Tuning a nanobody against a SUMO-like protein

The target is small ubiquitin-related modifier 2-like, from Oleaceae.

Target sequence: MAVNSNGKRPLEMPIDHPKIKLCIKTQDGDEVYYRVRRDRKIHSLLMAYCKEKNFEYEVMRFVYDGRRLDVKKTPDEIGMEDEDSIDAFTHGSGGGYLTMTLG

Starting nanobody, numbered sequentially along the chain: QVQLVESGGGLVQAGGSLRLSCAVSGRTDDIYLTGWFRQAPGKEREFVATIKTIKGTTLYADSVKGRFTISRDTAKNMVFLQMNSLKIEDTALYYCAVSKNGSLARVYPQEYYAYWGQGTQVTVSS

Every effect here comes from comparing computed models, so structures and outcomes alike are predicted, not measured.

Problem: Binder Tyr32, in CDR1, rests against target Lys73 and Ile78. Does Y32L make a better binder?

Solution: No, a far worse one is predicted, with no reliable placement on the target. Leucine may be a poor match for the space tyrosine fills.

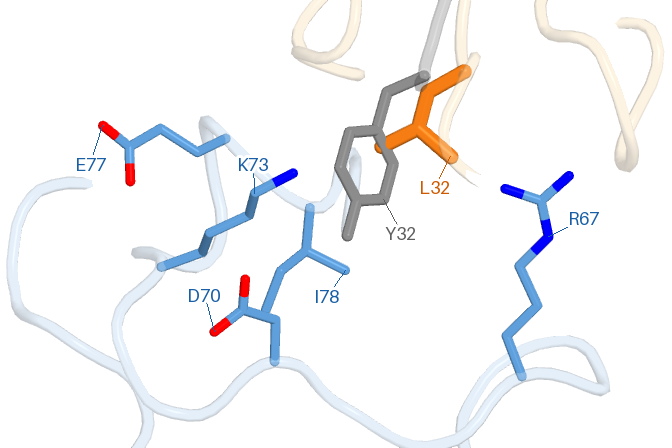
Y32L near target Lys73 and Ile78, with the old side chain gray, the new one orange and target residues blue. These views use one predicted model apiece and draw its polar contacts as dashes; a bond that most other predictions lack is treated as absent in the text.

Problem: Binder Lys52, in CDR2, lies against target Gly79, hydrogen-bonds to its backbone and forms a salt bridge with target Glu81. Is the K52N candidate tighter or looser than the starting design?

Solution: Much looser, by prediction, and its position is uncertain. Short, neutral asparagine probably cannot replace lysine's reach and charge.

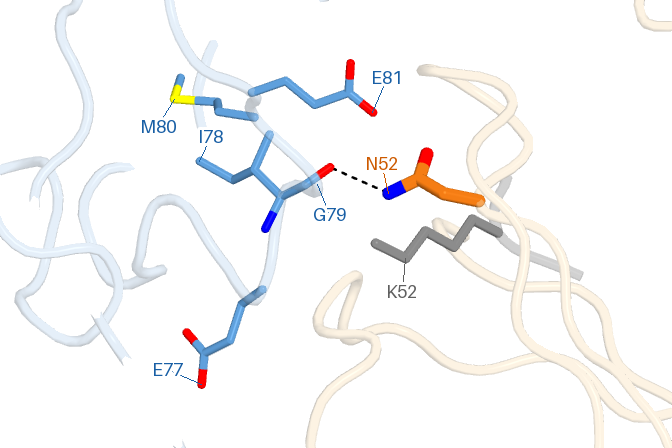
K52N beside target Gly79 and Glu81.

Problem: Binder Gly102, in CDR3, makes a backbone-to-backbone hydrogen bond with target Glu77. Does G102S affect binding?

Solution: It seems to: predicted binding weakens sharply, and no convincing complex emerges. A side chain may crowd this close approach or restrict the loop's shape.

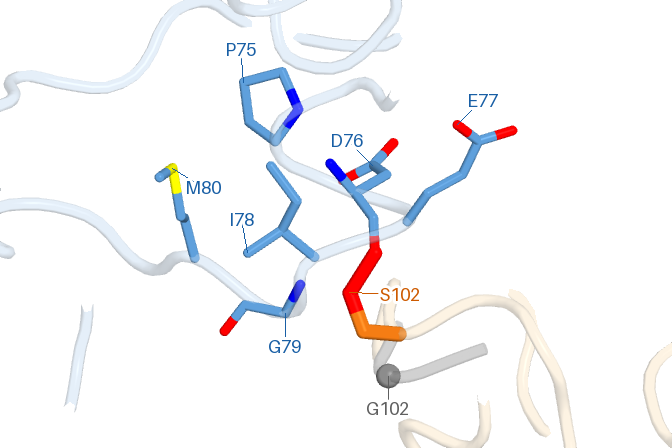
G102S with target Asp76, Glu77 and Ile78.

Problem: Binder Ser103, in CDR3, sits against target Asp76, and their backbones share a hydrogen bond. Does S103G improve the binder?

Solution: No, it is predicted to be much worse, with no clear binding mode. Glycine keeps the backbone groups, so serine's side chain may help hold them in place.

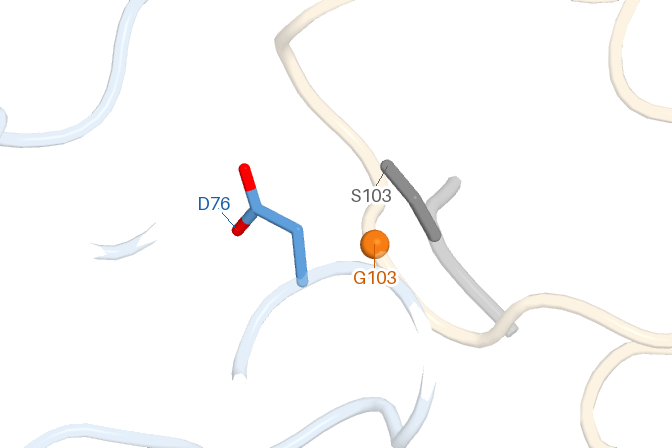
S103G next to target Asp76.

Problem: Binder Leu104, in CDR3, only grazes target Leu11 and Met13. Is the L104D candidate tighter or looser than the running best?

Solution: Far looser in the model, which cannot place it reliably. Such light contacts explain little, though a new negative charge near target Asp76 could be unwelcome.

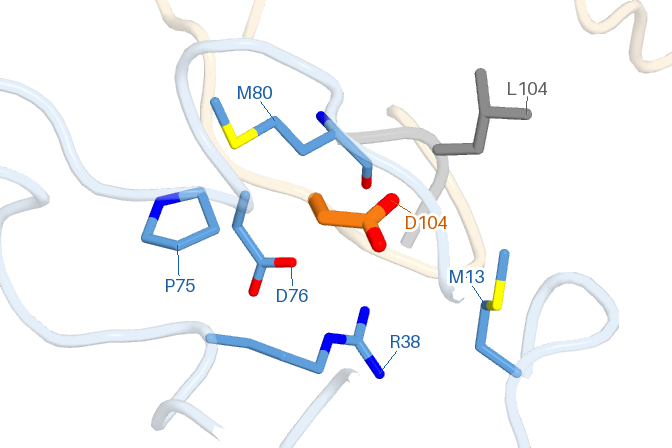
L104D laid onto the earlier pose, near target Met13, Arg38 and Asp76.

Problem: Binder Tyr108, in CDR3, leans on target Leu11. Does Y108F change how the nanobody binds?

Solution: Predicted strength is about the same, so the starting design stays. The pose shifts and Phe108 meets target Lys8. Binder Asp30 loses its salt bridge to target Lys73, and binder Leu59 leaves target Leu11. The hydroxyl seems dispensable for strength, even if it influences orientation.

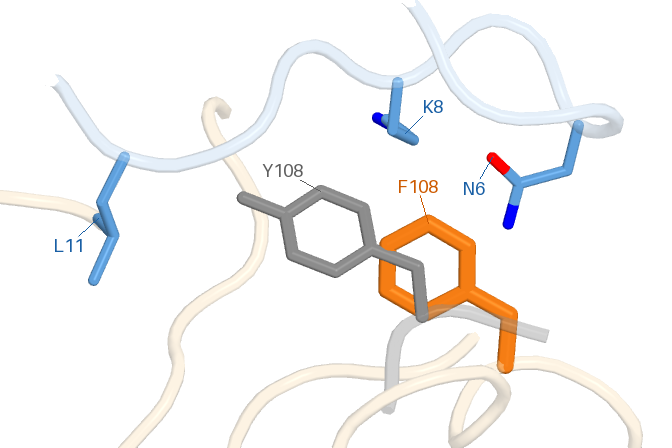
Y108F with target Asn6, Lys8 and Leu11.

Problem: Binder Tyr32 contacts target Lys73 and Ile78. Does Y32F, which removes only its hydroxyl, make a better binder?

Solution: No, the prediction is far worse and gives no dependable pose. The ring alone is apparently insufficient, although the packing contacts do not show why the hydroxyl matters.

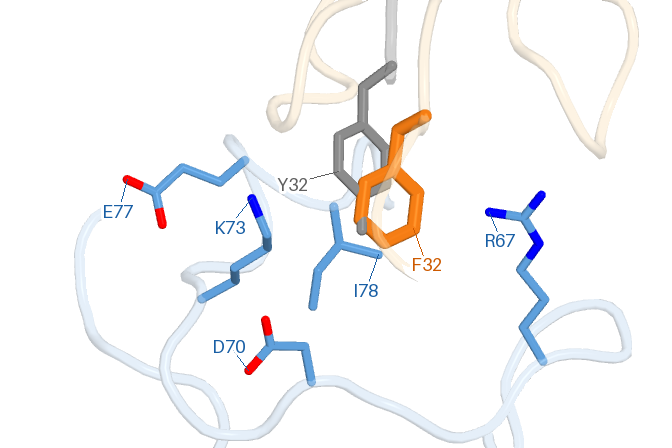
Y32F among target Asp70, Lys73 and Ile78.

Problem: Binder Gly102 pairs its backbone with that of target Glu77. Is the G102R candidate a tighter or a looser binder?

Solution: Much looser, the model suggests, with no settled arrangement. Arginine might seem suited to this acidic stretch, but losses with both small and large replacements suggest that the loop needs glycine's compactness or flexibility.

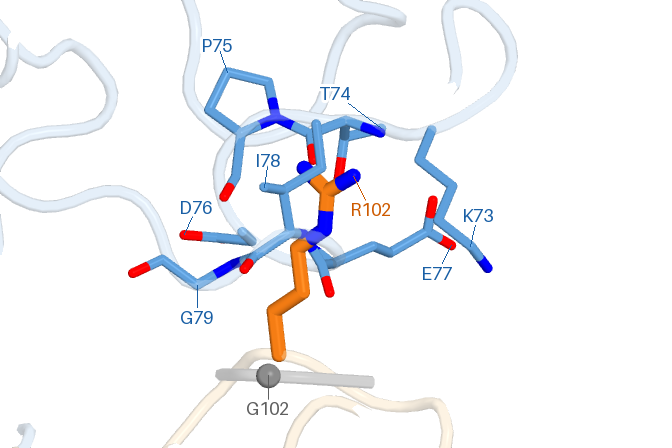
G102R laid onto the earlier pose, by target Asp76 and Glu77.

Problem: Binder Ile54, in CDR2, nestles against target Tyr64, Asp65 and Arg67. Does I54L affect binding?

Solution: It seems to: predicted binding improves greatly, and this candidate becomes the running best. Leu54 touches target Tyr64 and Arg67 and gains no new partner. Moving the side chain's branch farther from the backbone may give a more comfortable fit.

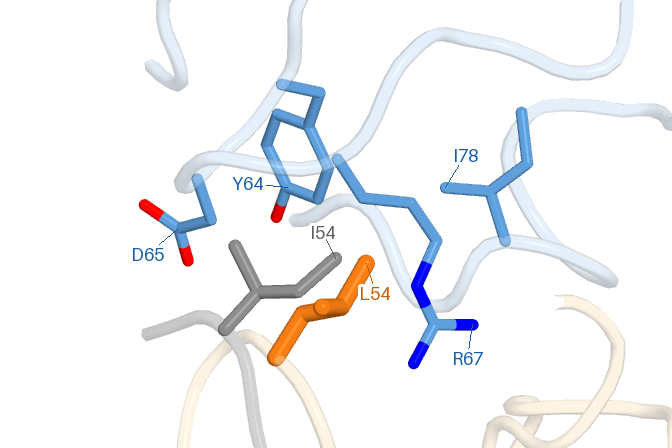
I54L beside target Tyr64, Asp65 and Arg67.

Problem: Binder Leu54 now lies against target Tyr64 and Arg67. Does L54R make a better binder?

Solution: No, a far worse one is expected, and its placement is unresolved. The swap probably trades useful nonpolar packing for repulsion from target Arg67. Leu54 stays.

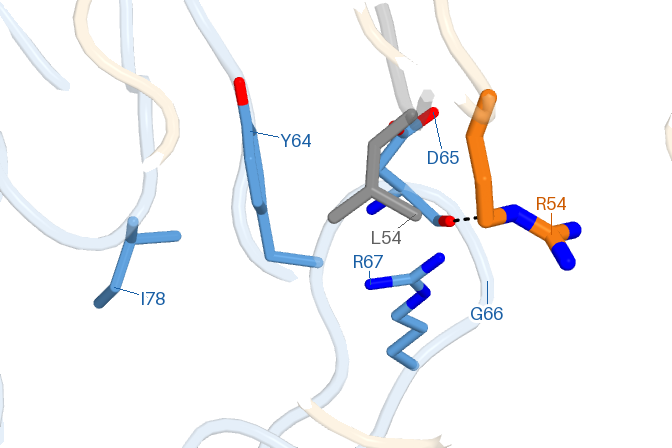
L54R near target Tyr64 and Arg67.

Problem: Binder Lys52 links the target's Gly79 backbone and Glu81 side chain. Relative to the running best, is the K52I candidate tighter or looser?

Solution: Far looser by prediction, without a trustworthy pose. Isoleucine's side chain can supply neither the hydrogen bond nor the salt bridge, which likely explains the loss.

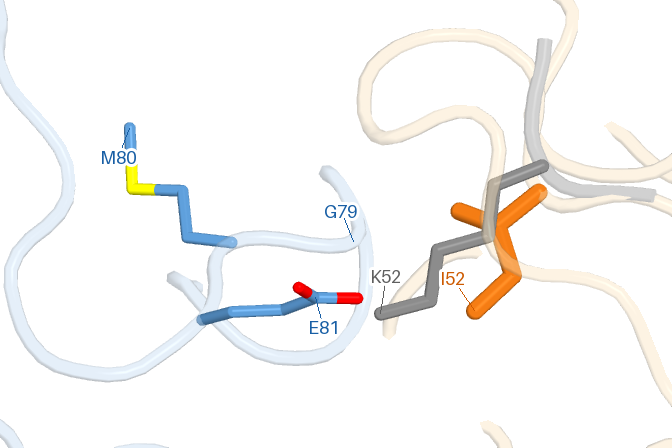
K52I laid onto the earlier pose, with target Gly79, Met80 and Glu81.

Problem: Binder Ser103 meets target Asp76 through packing and a backbone hydrogen bond. Does S103L affect binding?

Solution: It seems to: computed binding weakens greatly. Yet Leu103 keeps both interactions with target Asp76, so the contacts do not explain the drop.

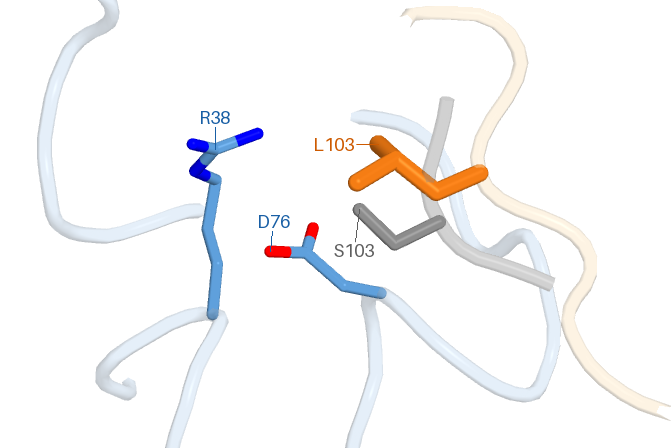
S103L with target Arg38 and Asp76.

Problem: Binder Thr53, in CDR2, just brushes target Arg67. Does T53V make a better binder?

Solution: Yes, it is predicted to, and T53V joins I54L in the running best. Val53 still only skims target Arg67, so the contacts offer no explanation. Replacing a hydroxyl with a methyl may help the loop settle.

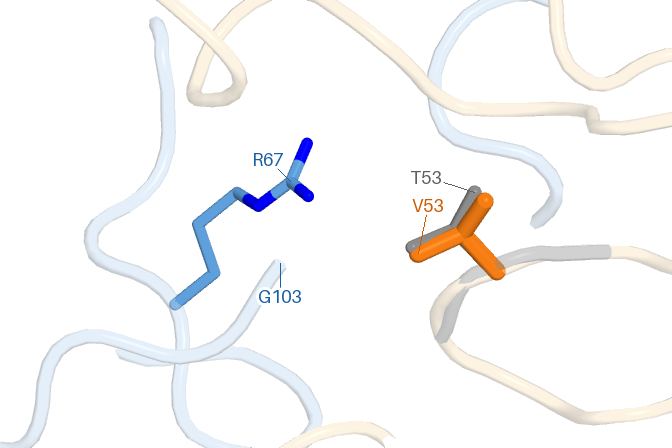
T53V with target Arg67 and Gly103.

Problem: Binder Tyr32 now touches target Arg67 as well as Lys73 and Ile78. On this running best, does Y32L bind more tightly or more loosely?

Solution: Much more loosely in the model, again with no clear pose. The CDR2 swaps apparently cannot compensate for losing tyrosine.

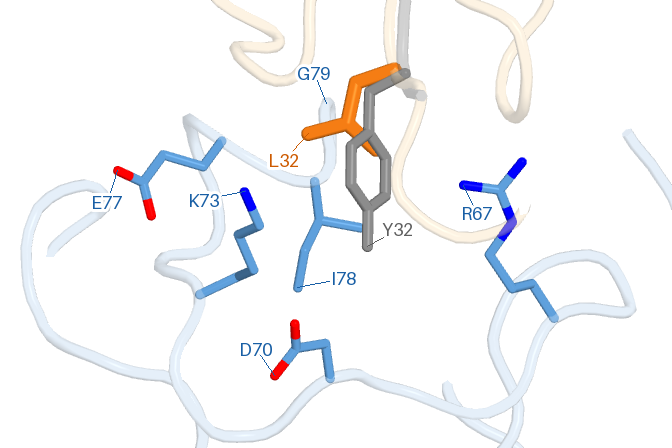
Y32L laid onto the earlier pose, by target Arg67, Lys73 and Ile78.

Problem: Binder Ser103 still adjoins target Asp76 and bonds to its backbone. Does S103R affect binding?

Solution: It seems to: predicted binding weakens. In a shifted pose, Arg103 keeps the backbone bond, contacts target Met13 and Asp76, and forms salt bridges with target Asp16 and Asp76. Binder Thr57 and Val107 gain packing against target Glu81 and Glu12, respectively. However, Arg103 also approaches target Arg38, and that repulsion, or the loss of serine's fit, may outweigh the gains.

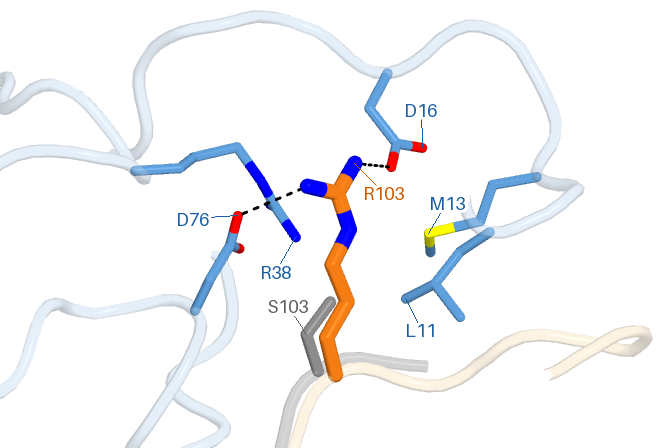
S103R with the old binder laid onto the new pose, near target Met13, Asp16, Arg38 and Asp76.

Problem: Binder Tyr32 lies against target Arg67, Lys73 and Ile78. Does Y32D improve the binder?

Solution: No, it is predicted to be far worse, with no credible docking. Despite two positive neighbors, aspartate probably cannot replace tyrosine's broad, hydroxyl-tipped ring.

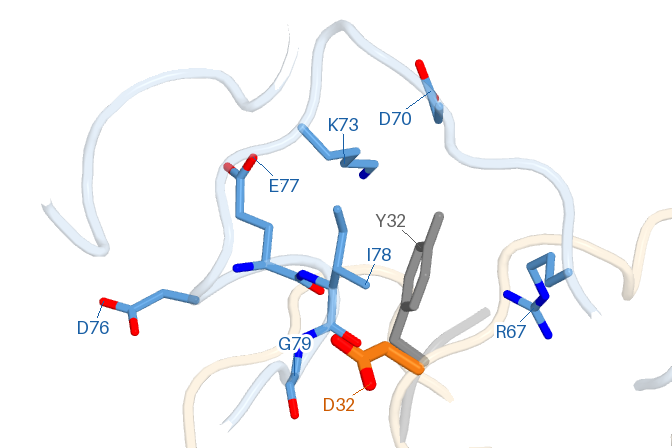
Y32D laid onto the earlier pose, among target Arg67, Asp70, Lys73 and Ile78.

Problem: Binder Lys52 hydrogen-bonds to target Gly79 and pairs with target Glu81. Is the K52Y candidate tighter or looser than the running best?

Solution: Far looser by prediction, and its placement is doubtful. Like asparagine and isoleucine, tyrosine lacks the positive charge this site appears to need.

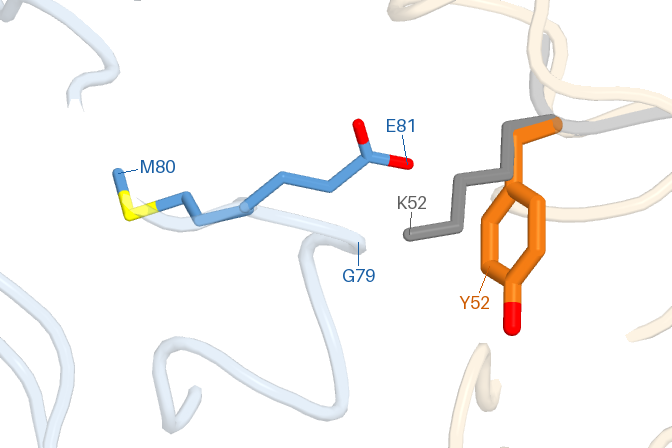
K52Y laid onto the earlier pose, beside target Gly79 and Glu81.

The best design overall carries T53V and I54L. It is predicted to bind far better than the start, with moderate confidence in the modelled interface.

Final sequence: QVQLVESGGGLVQAGGSLRLSCAVSGRTDDIYLTGWFRQAPGKEREFVATIKVLKGTTLYADSVKGRFTISRDTAKNMVFLQMNSLKIEDTALYYCAVSKNGSLARVYPQEYYAYWGQGTQVTVSS

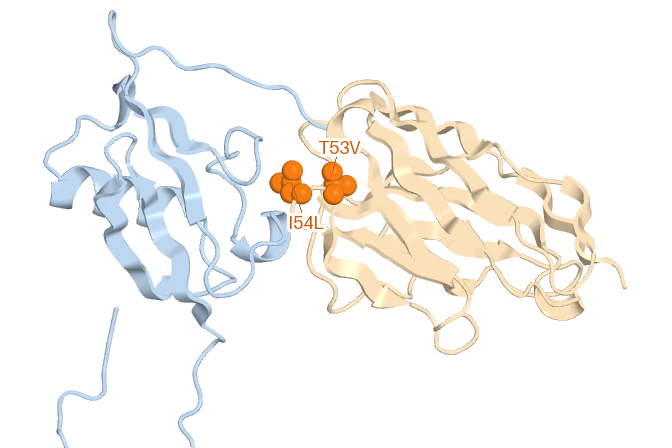
The final complex, with the target pale blue, the binder pale orange and the T53V and I54L side chains as orange spheres.

Against this target, the predictions favor a CDR2 that combines nonpolar fit with positive charge. Leucine does best of the residues tried at binder position 54, touching target Tyr64, Asp65 and Arg67 in the final model, and valine beats threonine at 53. Binder Lys52 reaches target Gly79 and Glu81. Binder Lys55 pairs with target Asp84, and binder Asp30 with target Lys73, though neither is tested by a swap.

Along the target's helix at Asp76 to Ile78, the predictions favor keeping binder Tyr32 with its hydroxyl, plus Gly102 and Ser103 with their backbone hydrogen bonds. Binder position 108 tolerates phenylalanine. The models disfavor removing the charge at 52, adding a side chain at 102, and introducing arginine at 54 or 103 or aspartate at 32 or 104, even where an opposite charge lies nearby.